The target was the group-specific protein from Bacillus.

Target sequence: MMVDEDLRCEKCEHFFTYKEIEECKTIYCEKLGILVCEDCDKQMKMNDIEKKEQPIMKKFDNLATTLVSKFHGNKVEEVVLENQNMNELELVSLVSEIVQKEMEETLLSVGEGYASEIMIDSFKDIDYRALIAYYKES

Starting minibinder sequence: SRRKAILKSLEKRLKKLLIEMKKKGVKNPAEKAKEHLSEEKEKYKSSPMFEFIIEILLLIIEKLQ

A model of the two together, with the target as the first chain:
Amino acid sequence: MMVDEDLRCEKCEHFFTYKEIEECKTIYCEKLGILVCEDCDKQMKMNDIEKKEQPIMKKFDNLATTLVSKFHGNKVEEVVLENQNMNELELVSLVSEIVQKEMEETLLSVGEGYASEIMIDSFKDIDYRALIAYYKES
Amino acid sequence: SRRKAILKSLEKRLKKLLIEMKKKGVKNPAEKAKEHLSEEKEKYKSSPMFEFIIEILLLIIEKLQ
Repeated sequence: MMVDEDLRCEKCEHFFTYKEIEECKTIYCEKLGILVCEDCDKQMKMNDIEKKEQPIMKKFDNLATTLVSKFHGNKVEEVVLENQNMNELELVSLVSEIVQKEMEETLLSVGEGYASEIMIDSFKDIDYRALIAYYKES
Repeated sequence: SRRKAILKSLEKRLKKLLIEMKKKGVKNPAEKAKEHLSEEKEKYKSSPMFEFIIEILLLIIEKLQ
């Protein structure tokens, strides 16, 4: 196997074959300023996703609630703080109505597709009480 | 752990889709899903939530191949 002895993945030290170079499988990571192989690039991207999820996942046990907090949390927070004197059942009803409207609008905007097909049933599992409790304590 | 729970939930849902595609006669479900998700990523940039979801799904597909 013919390798370029001067060109290697700076993360795992894999020397690139001339075939890998010709197929453009050498990937430049601008964030770190290093050249990496496909495997290291995939791992670094997966690690980055896990780091972004870490604080939110400690607060919620399910996917849909976590995503609502991450991407629509400002709106939920606003409603909770503006209605602090509302009883729990009424506040849950209000927050659920607002979140369901946001999710419905998002699904209409995204349209039919594999991502929406994969995700649509999960939005039934949103834990509105957990969202309310989280933003009352913030 | 909870970090693994998000990835496992998305992986499970993705695998269910791939199986249904194969039942409908799609010869390379993973490759077709990869193409469609890539197109959806560009088309639906207005939803940061779905942009995030699609990025994870594409990484999972690469892992499964």

All structures here were computed rather than measured, so every effect on binding is a prediction.

## Variant 1: Tyr44 to Trp

Changing the binder's Tyr44 to Trp, in helix 2, was predicted to destabilize the complex. Tyrosine had rested against target Val110 and hydrogen-bonded to its backbone. Tryptophan kept the packing but lost the bond, which suggested that the tyrosine hydroxyl mattered more than extra ring surface. The starting sequence remained the working design.

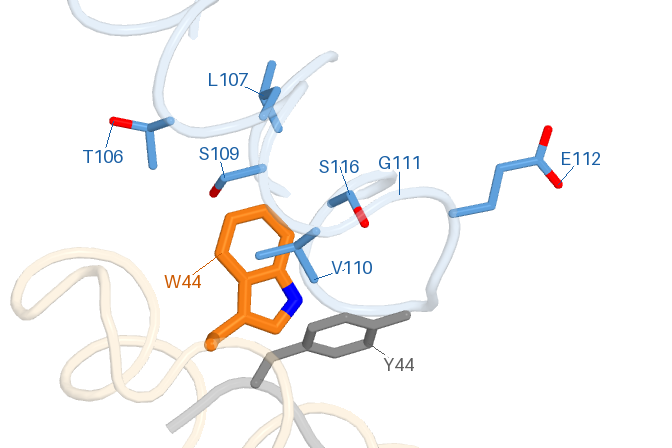
Tyr44 to Trp, with the old side chain in gray, the new one in orange, and target residues including Val110 and Ser116 in blue. These views use one predicted model apiece and draw its polar contacts as dashes; the discussion ignores those that don't recur across predictions.

## Variant 2: Positions 2, 53 and 59

Arg2 to Glu, Ile53 to Val and Leu59 to Arg together scored above the working design. In helix 1, Arg2 had hydrogen-bonded to the backbone of target Lys58, whereas Glu2 lay against target Thr66. In helix 3, the smaller Val53 kept target Met119 but let go of Leu67, and Arg59 gave up leucine's contact with target Ile49.

The binder also shifted, bringing its Ser9 to target Leu63 and its Leu14 to target Ile118. This new seating may have explained the gain, though no single edit could be credited. All three were carried forward.

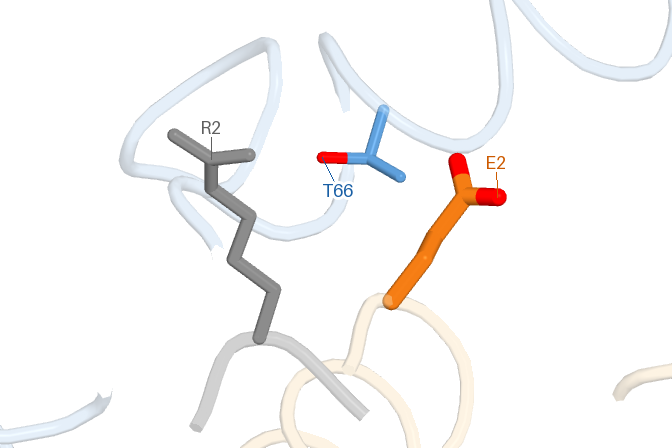
Arg2 to Glu beside target Thr66, with the old binder laid onto the new pose.

## Variant 3: Leu10 to Phe

Leu10 to Phe, in helix 1, was predicted to impair binding. Leucine had touched target Leu63, and phenylalanine also reached Ile118, Met119 and Ser122. However, the binder moved, pulling its Glu2 and Ile6 off target Thr66 and its Ser9 off Leu63. The larger ring probably won its contacts at the expense of its neighbors, and Leu10 stayed.

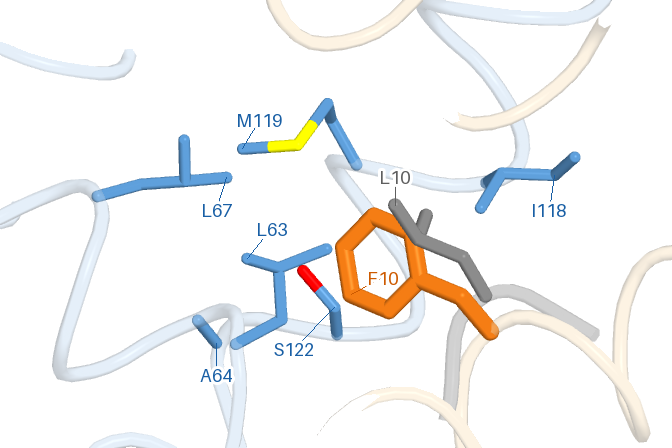
Leu10 to Phe among target Leu63, Ile118, Met119 and Ser122, with the old binder overlaid on the new pose.

## Variant 4: Arg13 to Asn

With Arg13 to Asn, also in helix 1, the variant scored below the working design. Arginine had stretched across target Ile118 and Ser122, while asparagine reached only Ile118 in a shifted pose. Arginine's long carbon stem can serve as a packing surface, which a short polar amide seemed unable to replace. The edit was dropped.

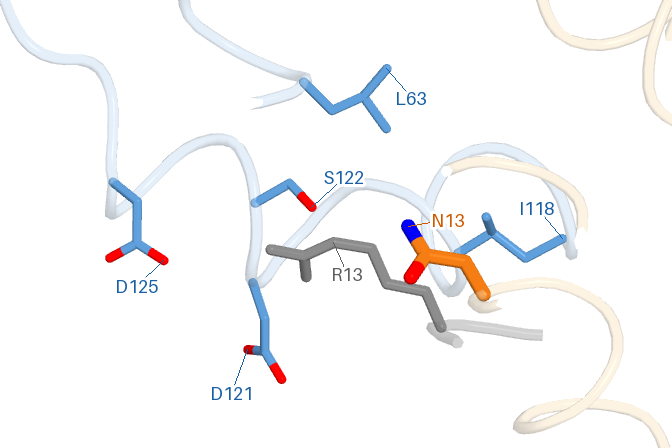
Arg13 to Asn near target Ile118, Asp121, Ser122 and Asp125.

## Variant 5: Positions 6, 21 and 43

Ile6 to Ser, Met21 to Ser and Lys43 to Val were predicted to destabilize the complex severely. In helix 1, Ile6 had covered target Leu63 and Thr66, but serine only grazed Asp61 and Leu63. Ser21 exchanged methionine's packing against target Tyr114 for a hydrogen bond to it. In helix 2, Val43 touched target Val110 instead of bonding to the backbone of Glu112. Stripping nonpolar surface from helix 1 was a likely cause, although the edits were not separated. None was kept.

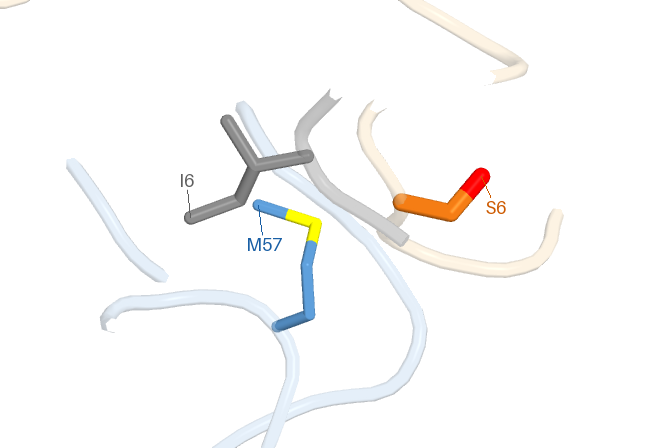
Ile6 to Ser with target Met57, the old binder superimposed on the new pose.

## Variant 6: Positions 17, 19 and 23

The helix 1 edits Leu17 to Ile, Ile19 to Arg and Lys23 to Tyr scored below the working design. Ile17 met the same target residues as leucine, Tyr114 and Ile118, and positions 19 and 23 had no lasting target contact before or after. Elsewhere, binder Leu14 lost target Ile118 and binder Leu37 lost target Tyr114, while binder Glu40 gained hydrogen bonds to target Ser116. These mixed changes gave no clear explanation, and the edits were discarded.

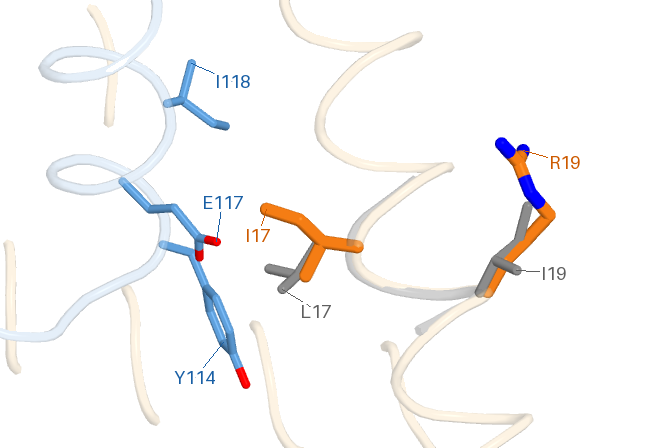
Leu17 to Ile and Ile19 to Arg with target Tyr114, Glu117 and Ile118, the old binder laid onto the new pose.

## Variant 7: Positions 5 and 20

Ala5 to Val and Glu20 to Arg, both in helix 1, were predicted to stabilize the complex. Alanine had touched target Lys58, whereas valine settled against the loop residues Asp61 and Asn62. Glu20 had lacked a regular partner, and Arg20 just brushed target Glu117, placing a positive charge near an acidic side chain. As the pose adjusted, binder Glu2 formed a salt bridge with target Lys70. Either closer packing or better-matched charges could have helped, and both edits entered the working design.

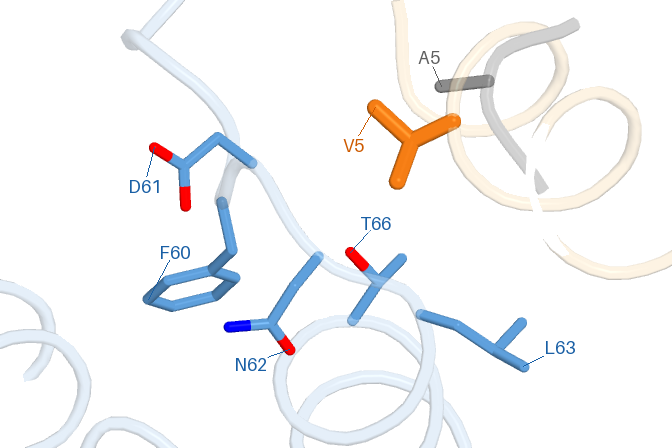
Ala5 to Val beside target Asp61 and Asn62, with the old binder overlaid on the new pose.

## Variant 8: Tyr44 to Trp

Tried on the updated working design, Tyr44 to Trp was again predicted to impair binding. Tyrosine now lay against target Val110 and Ala115, and tryptophan held only Val110 as the binder moved. The same result in two backgrounds suggested that the bulkier ring fitted this site poorly. Tyr44 was retained.

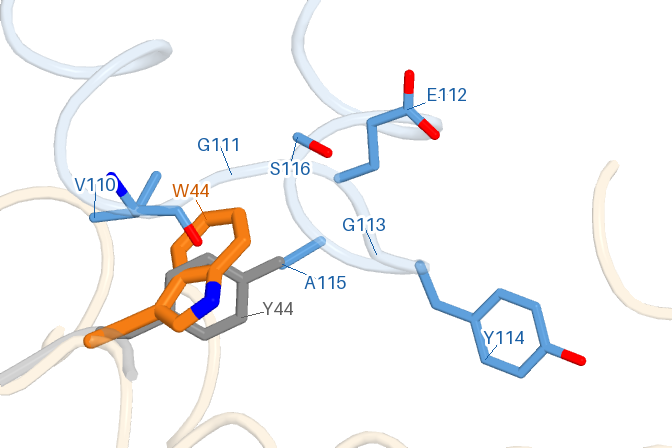
Tyr44 to Trp beside the target stretch from Val110 to Ser116.

## Variant 9: Positions 2, 43 and 50

A variant combining Glu2 to Ser, Lys43 to Phe and Phe50 to Asp scored below the working design. Phe50, in helix 3, had filled a largely nonpolar target pocket whose lining included Leu107, Val110, Ala115, Met119 and Phe123. In a shifted pose, aspartate left most of that lining and hydrogen-bonded to the backbone of target Leu107 and Leu108. Ser2 lost the salt bridge to target Lys70, and Phe43 the bond to target Glu112. The new hydrogen bonds apparently did not repay these losses, and the working design stood.

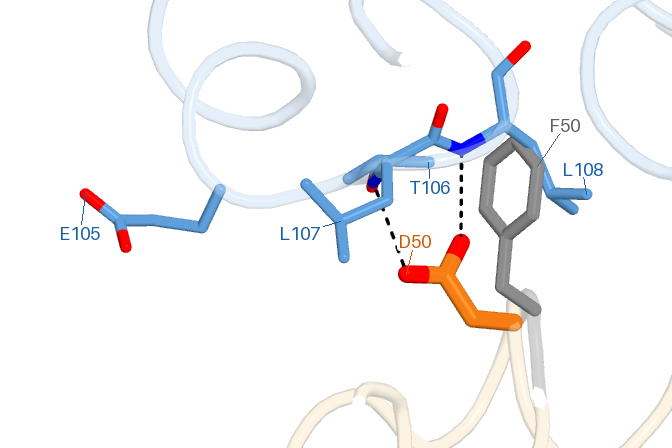
Phe50 to Asp near target Thr106, Leu107 and Leu108, with the old binder superimposed on the new pose.

## Variant 10: Positions 3 and 43

Arg3 to Tyr with Lys43 to Met left predicted binding about unchanged. Neither side chain at position 3, in helix 1, engaged the target consistently. Met43 lost lysine's hydrogen bond to the backbone of target Glu112 and only skimmed Val110. That bond may have been dispensable, or offset by new ones from binder Arg13 and Glu40 to the target backbone. Neither edit was adopted.

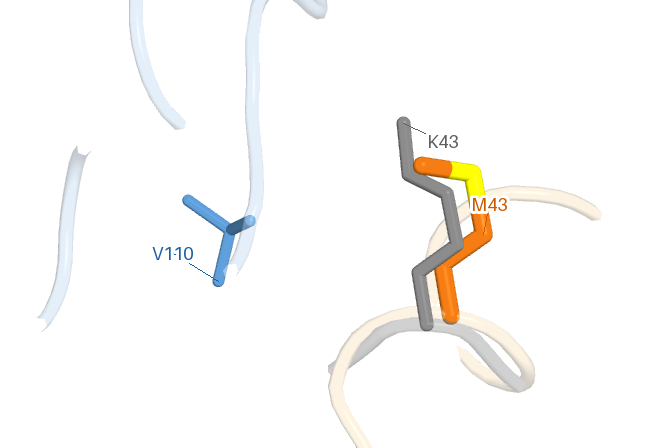
Lys43 to Met near target Val110, with the old binder laid onto the new pose.

## Variant 11: Positions 2, 8 and 50

Glu2 to Lys, Lys8 to Ile and Phe50 to Leu scored far below the working design. Leu50 still touched target Thr106, Val110 and Met119 but no longer reached Leu107, Ala115, Ser116 or Phe123. Reversing the charge at position 2 removed the salt bridge to target Lys70, while position 8, in helix 1, had no persistent contact either way. An underfilled pocket and the broken charge pair were both plausible causes. All three edits were rejected.

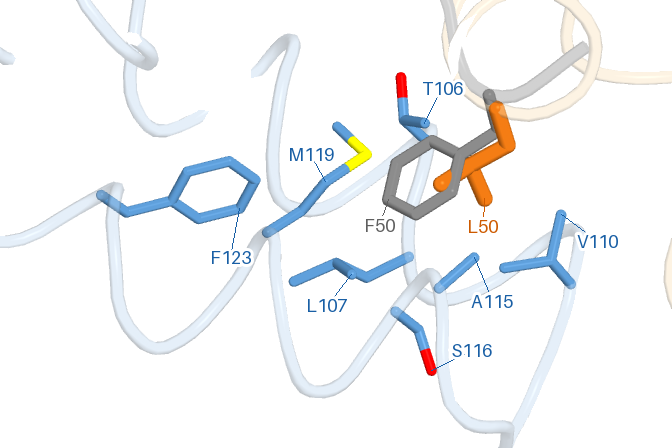
Phe50 to Leu among target residues including Leu107, Val110, Met119 and Phe123.

## Variant 12: Positions 5 and 53

Val5 to Ala and Val53 to Ile, which restored two starting residues, were predicted to destabilize the complex. Ala5 left target Asp61 and Asn62 for Lys58, and Ile53 added target Leu67 to its contact with Met119. The pose changed, breaking the salt bridges from binder Glu2 to target Lys70 and from binder Arg13 to target Asp125. One or both valines seemed to support a seating that allowed those pairs, and both stayed.

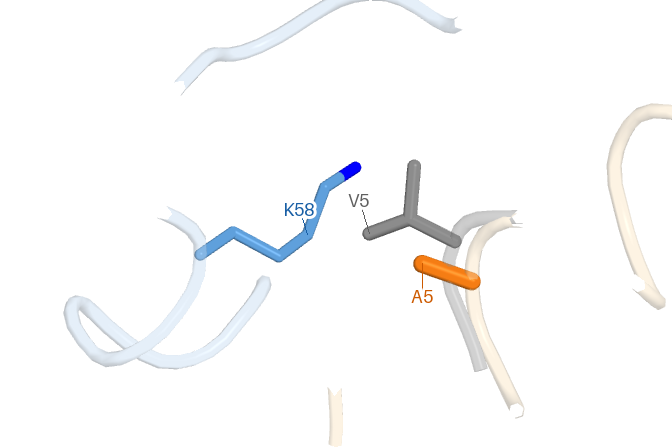
Val5 to Ala beside target Lys58, with the old binder overlaid on the new pose.

## Variant 13: Positions 49 and 53

In helix 3, Met49 to Glu and Val53 to Ile were predicted to impair binding greatly. Methionine had nestled among target Leu67, Phe71, Met103 and Phe123. Of these, glutamate kept only Phe71, though it also touched Met119 and hydrogen-bonded to His72. Ile53 switched from target Met119 to Leu67. Burying a carboxylate among nonpolar side chains is costly and probably contributed, but the isoleucine may have shared the blame. The working design was unchanged.

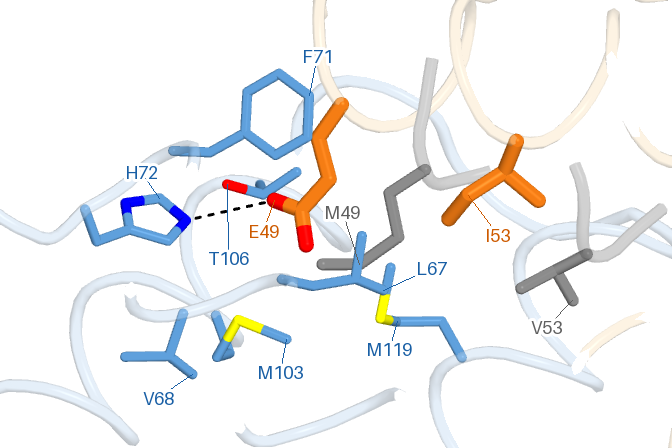
Met49 to Glu and Val53 to Ile with target Leu67, Phe71, His72, Met103 and Met119.

## Variant 14: Leu17 to Phe

Leu17 to Phe, in helix 1, was predicted to improve binding. The ring kept leucine's contacts with target Tyr114 and Ile118 and extended to Glu117. Binder Tyr44 also gained a hydrogen bond to the backbone of target Ser116, though some packing was lost elsewhere. Unlike phenylalanine at position 10, this ring apparently had room to cover more surface without displacing the binder. It joined the working design.

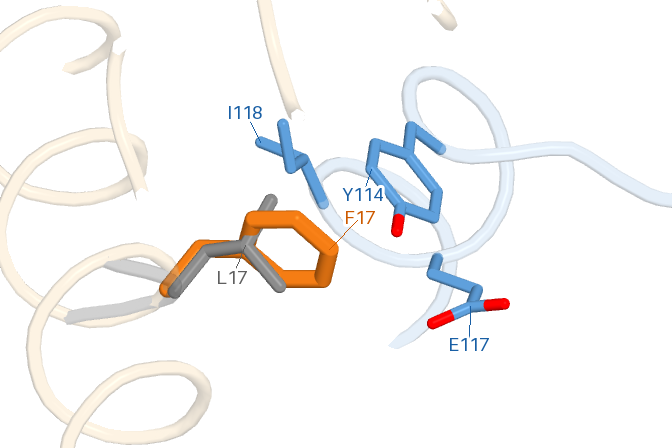
Leu17 to Phe against target Tyr114, Glu117 and Ile118, with the old binder superimposed on the new pose.

## Variant 15: Positions 17, 23 and 33

Together, Phe17 to Tyr, Lys23 to Gln and Ala33 to His scored far below the working design. Tyr17 preserved the ring's contacts and added a hydrogen bond to target Glu117, and position 23 still had no steady partner. His33, in helix 2, touched target Tyr114 as alanine had, but binder Met21 lost its hold on that tyrosine. Larger, more polar side chains may have crowded Tyr114, although the contacts did not account for so large a drop. The edits were set aside.

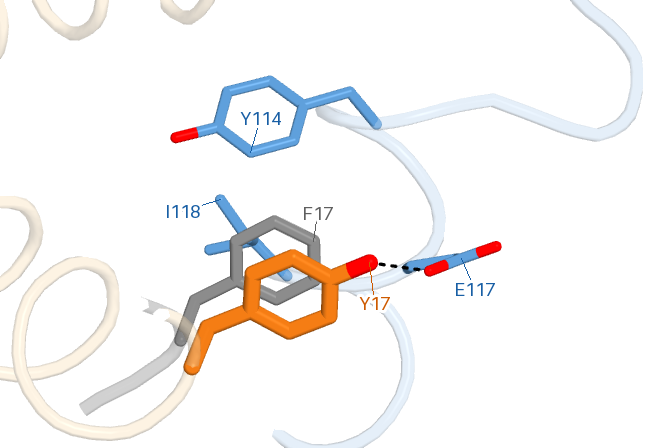
Phe17 to Tyr with target Tyr114, Glu117 and Ile118.

## Variant 16: Arg3 to Tyr

On its own, Arg3 to Tyr scored about level with the working design. Neither residue made lasting contact with the target, which agreed with variant 10 and suggested that this position contributed little in the current pose. Arg3 remained.

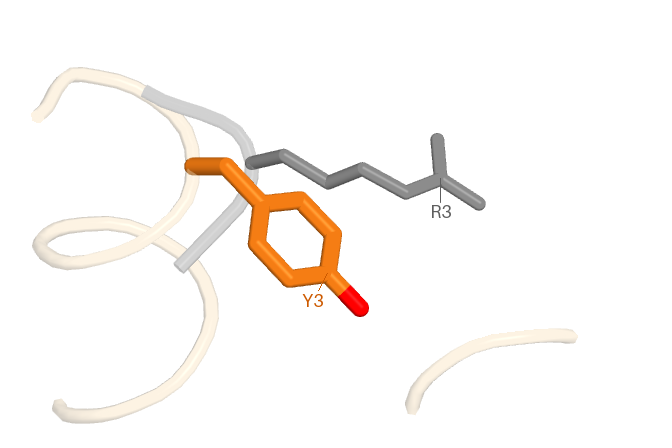
Arg3 to Tyr, with no target residue close enough to be drawn.

## The final design

The best design was variant 14, which scored far above the starting sequence and had a confidently predicted interface. It carried Arg2 to Glu, Ala5 to Val, Leu17 to Phe, Glu20 to Arg, Ile53 to Val and Leu59 to Arg.

Final sequence: SERKVILKSLEKRLKKFLIRMKKKGVKNPAEKAKEHLSEEKEKYKSSPMFEFVIEILLRIIEKLQ

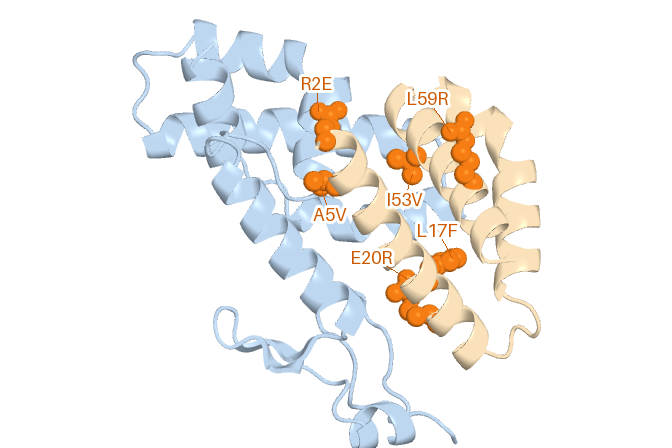
The whole final complex, with the target in pale blue, the binder in pale orange and the side chains that differ from the start as orange spheres.

The predictions favored a nonpolar face on binder helix 3. Phe50 filled the target pocket around Leu107, Val110, Met119 and Phe123, Met49 and Phe52 covered target Leu67 and Phe71, and a compact Val53 met target Met119. A second cluster surrounded target Tyr114, formed by binder Phe17, Met21, Ala33, His36 and Leu37. Phe17 was the only edit predicted to improve binding in isolation.

Along helix 1, the predictions favored aliphatic Ile6 and Leu10 against target Leu63, a long Arg13 reaching target Ser122, and an acidic Glu2 facing target Lys70. On helix 2, they preferred tyrosine at position 44, where it could both pack against target Val110 and hydrogen-bond to Ser116.

They disfavored larger aromatic residues at binder positions 10 and 44 and a short amide at 13. Combined edits also argued, less directly, against acids at 49 or 50, leucine at 50, serines at 6 and 21, and polar rings at 17 and 33. Added contacts alone did not ensure better predicted binding, so each side chain had to be judged by how the whole interface responded.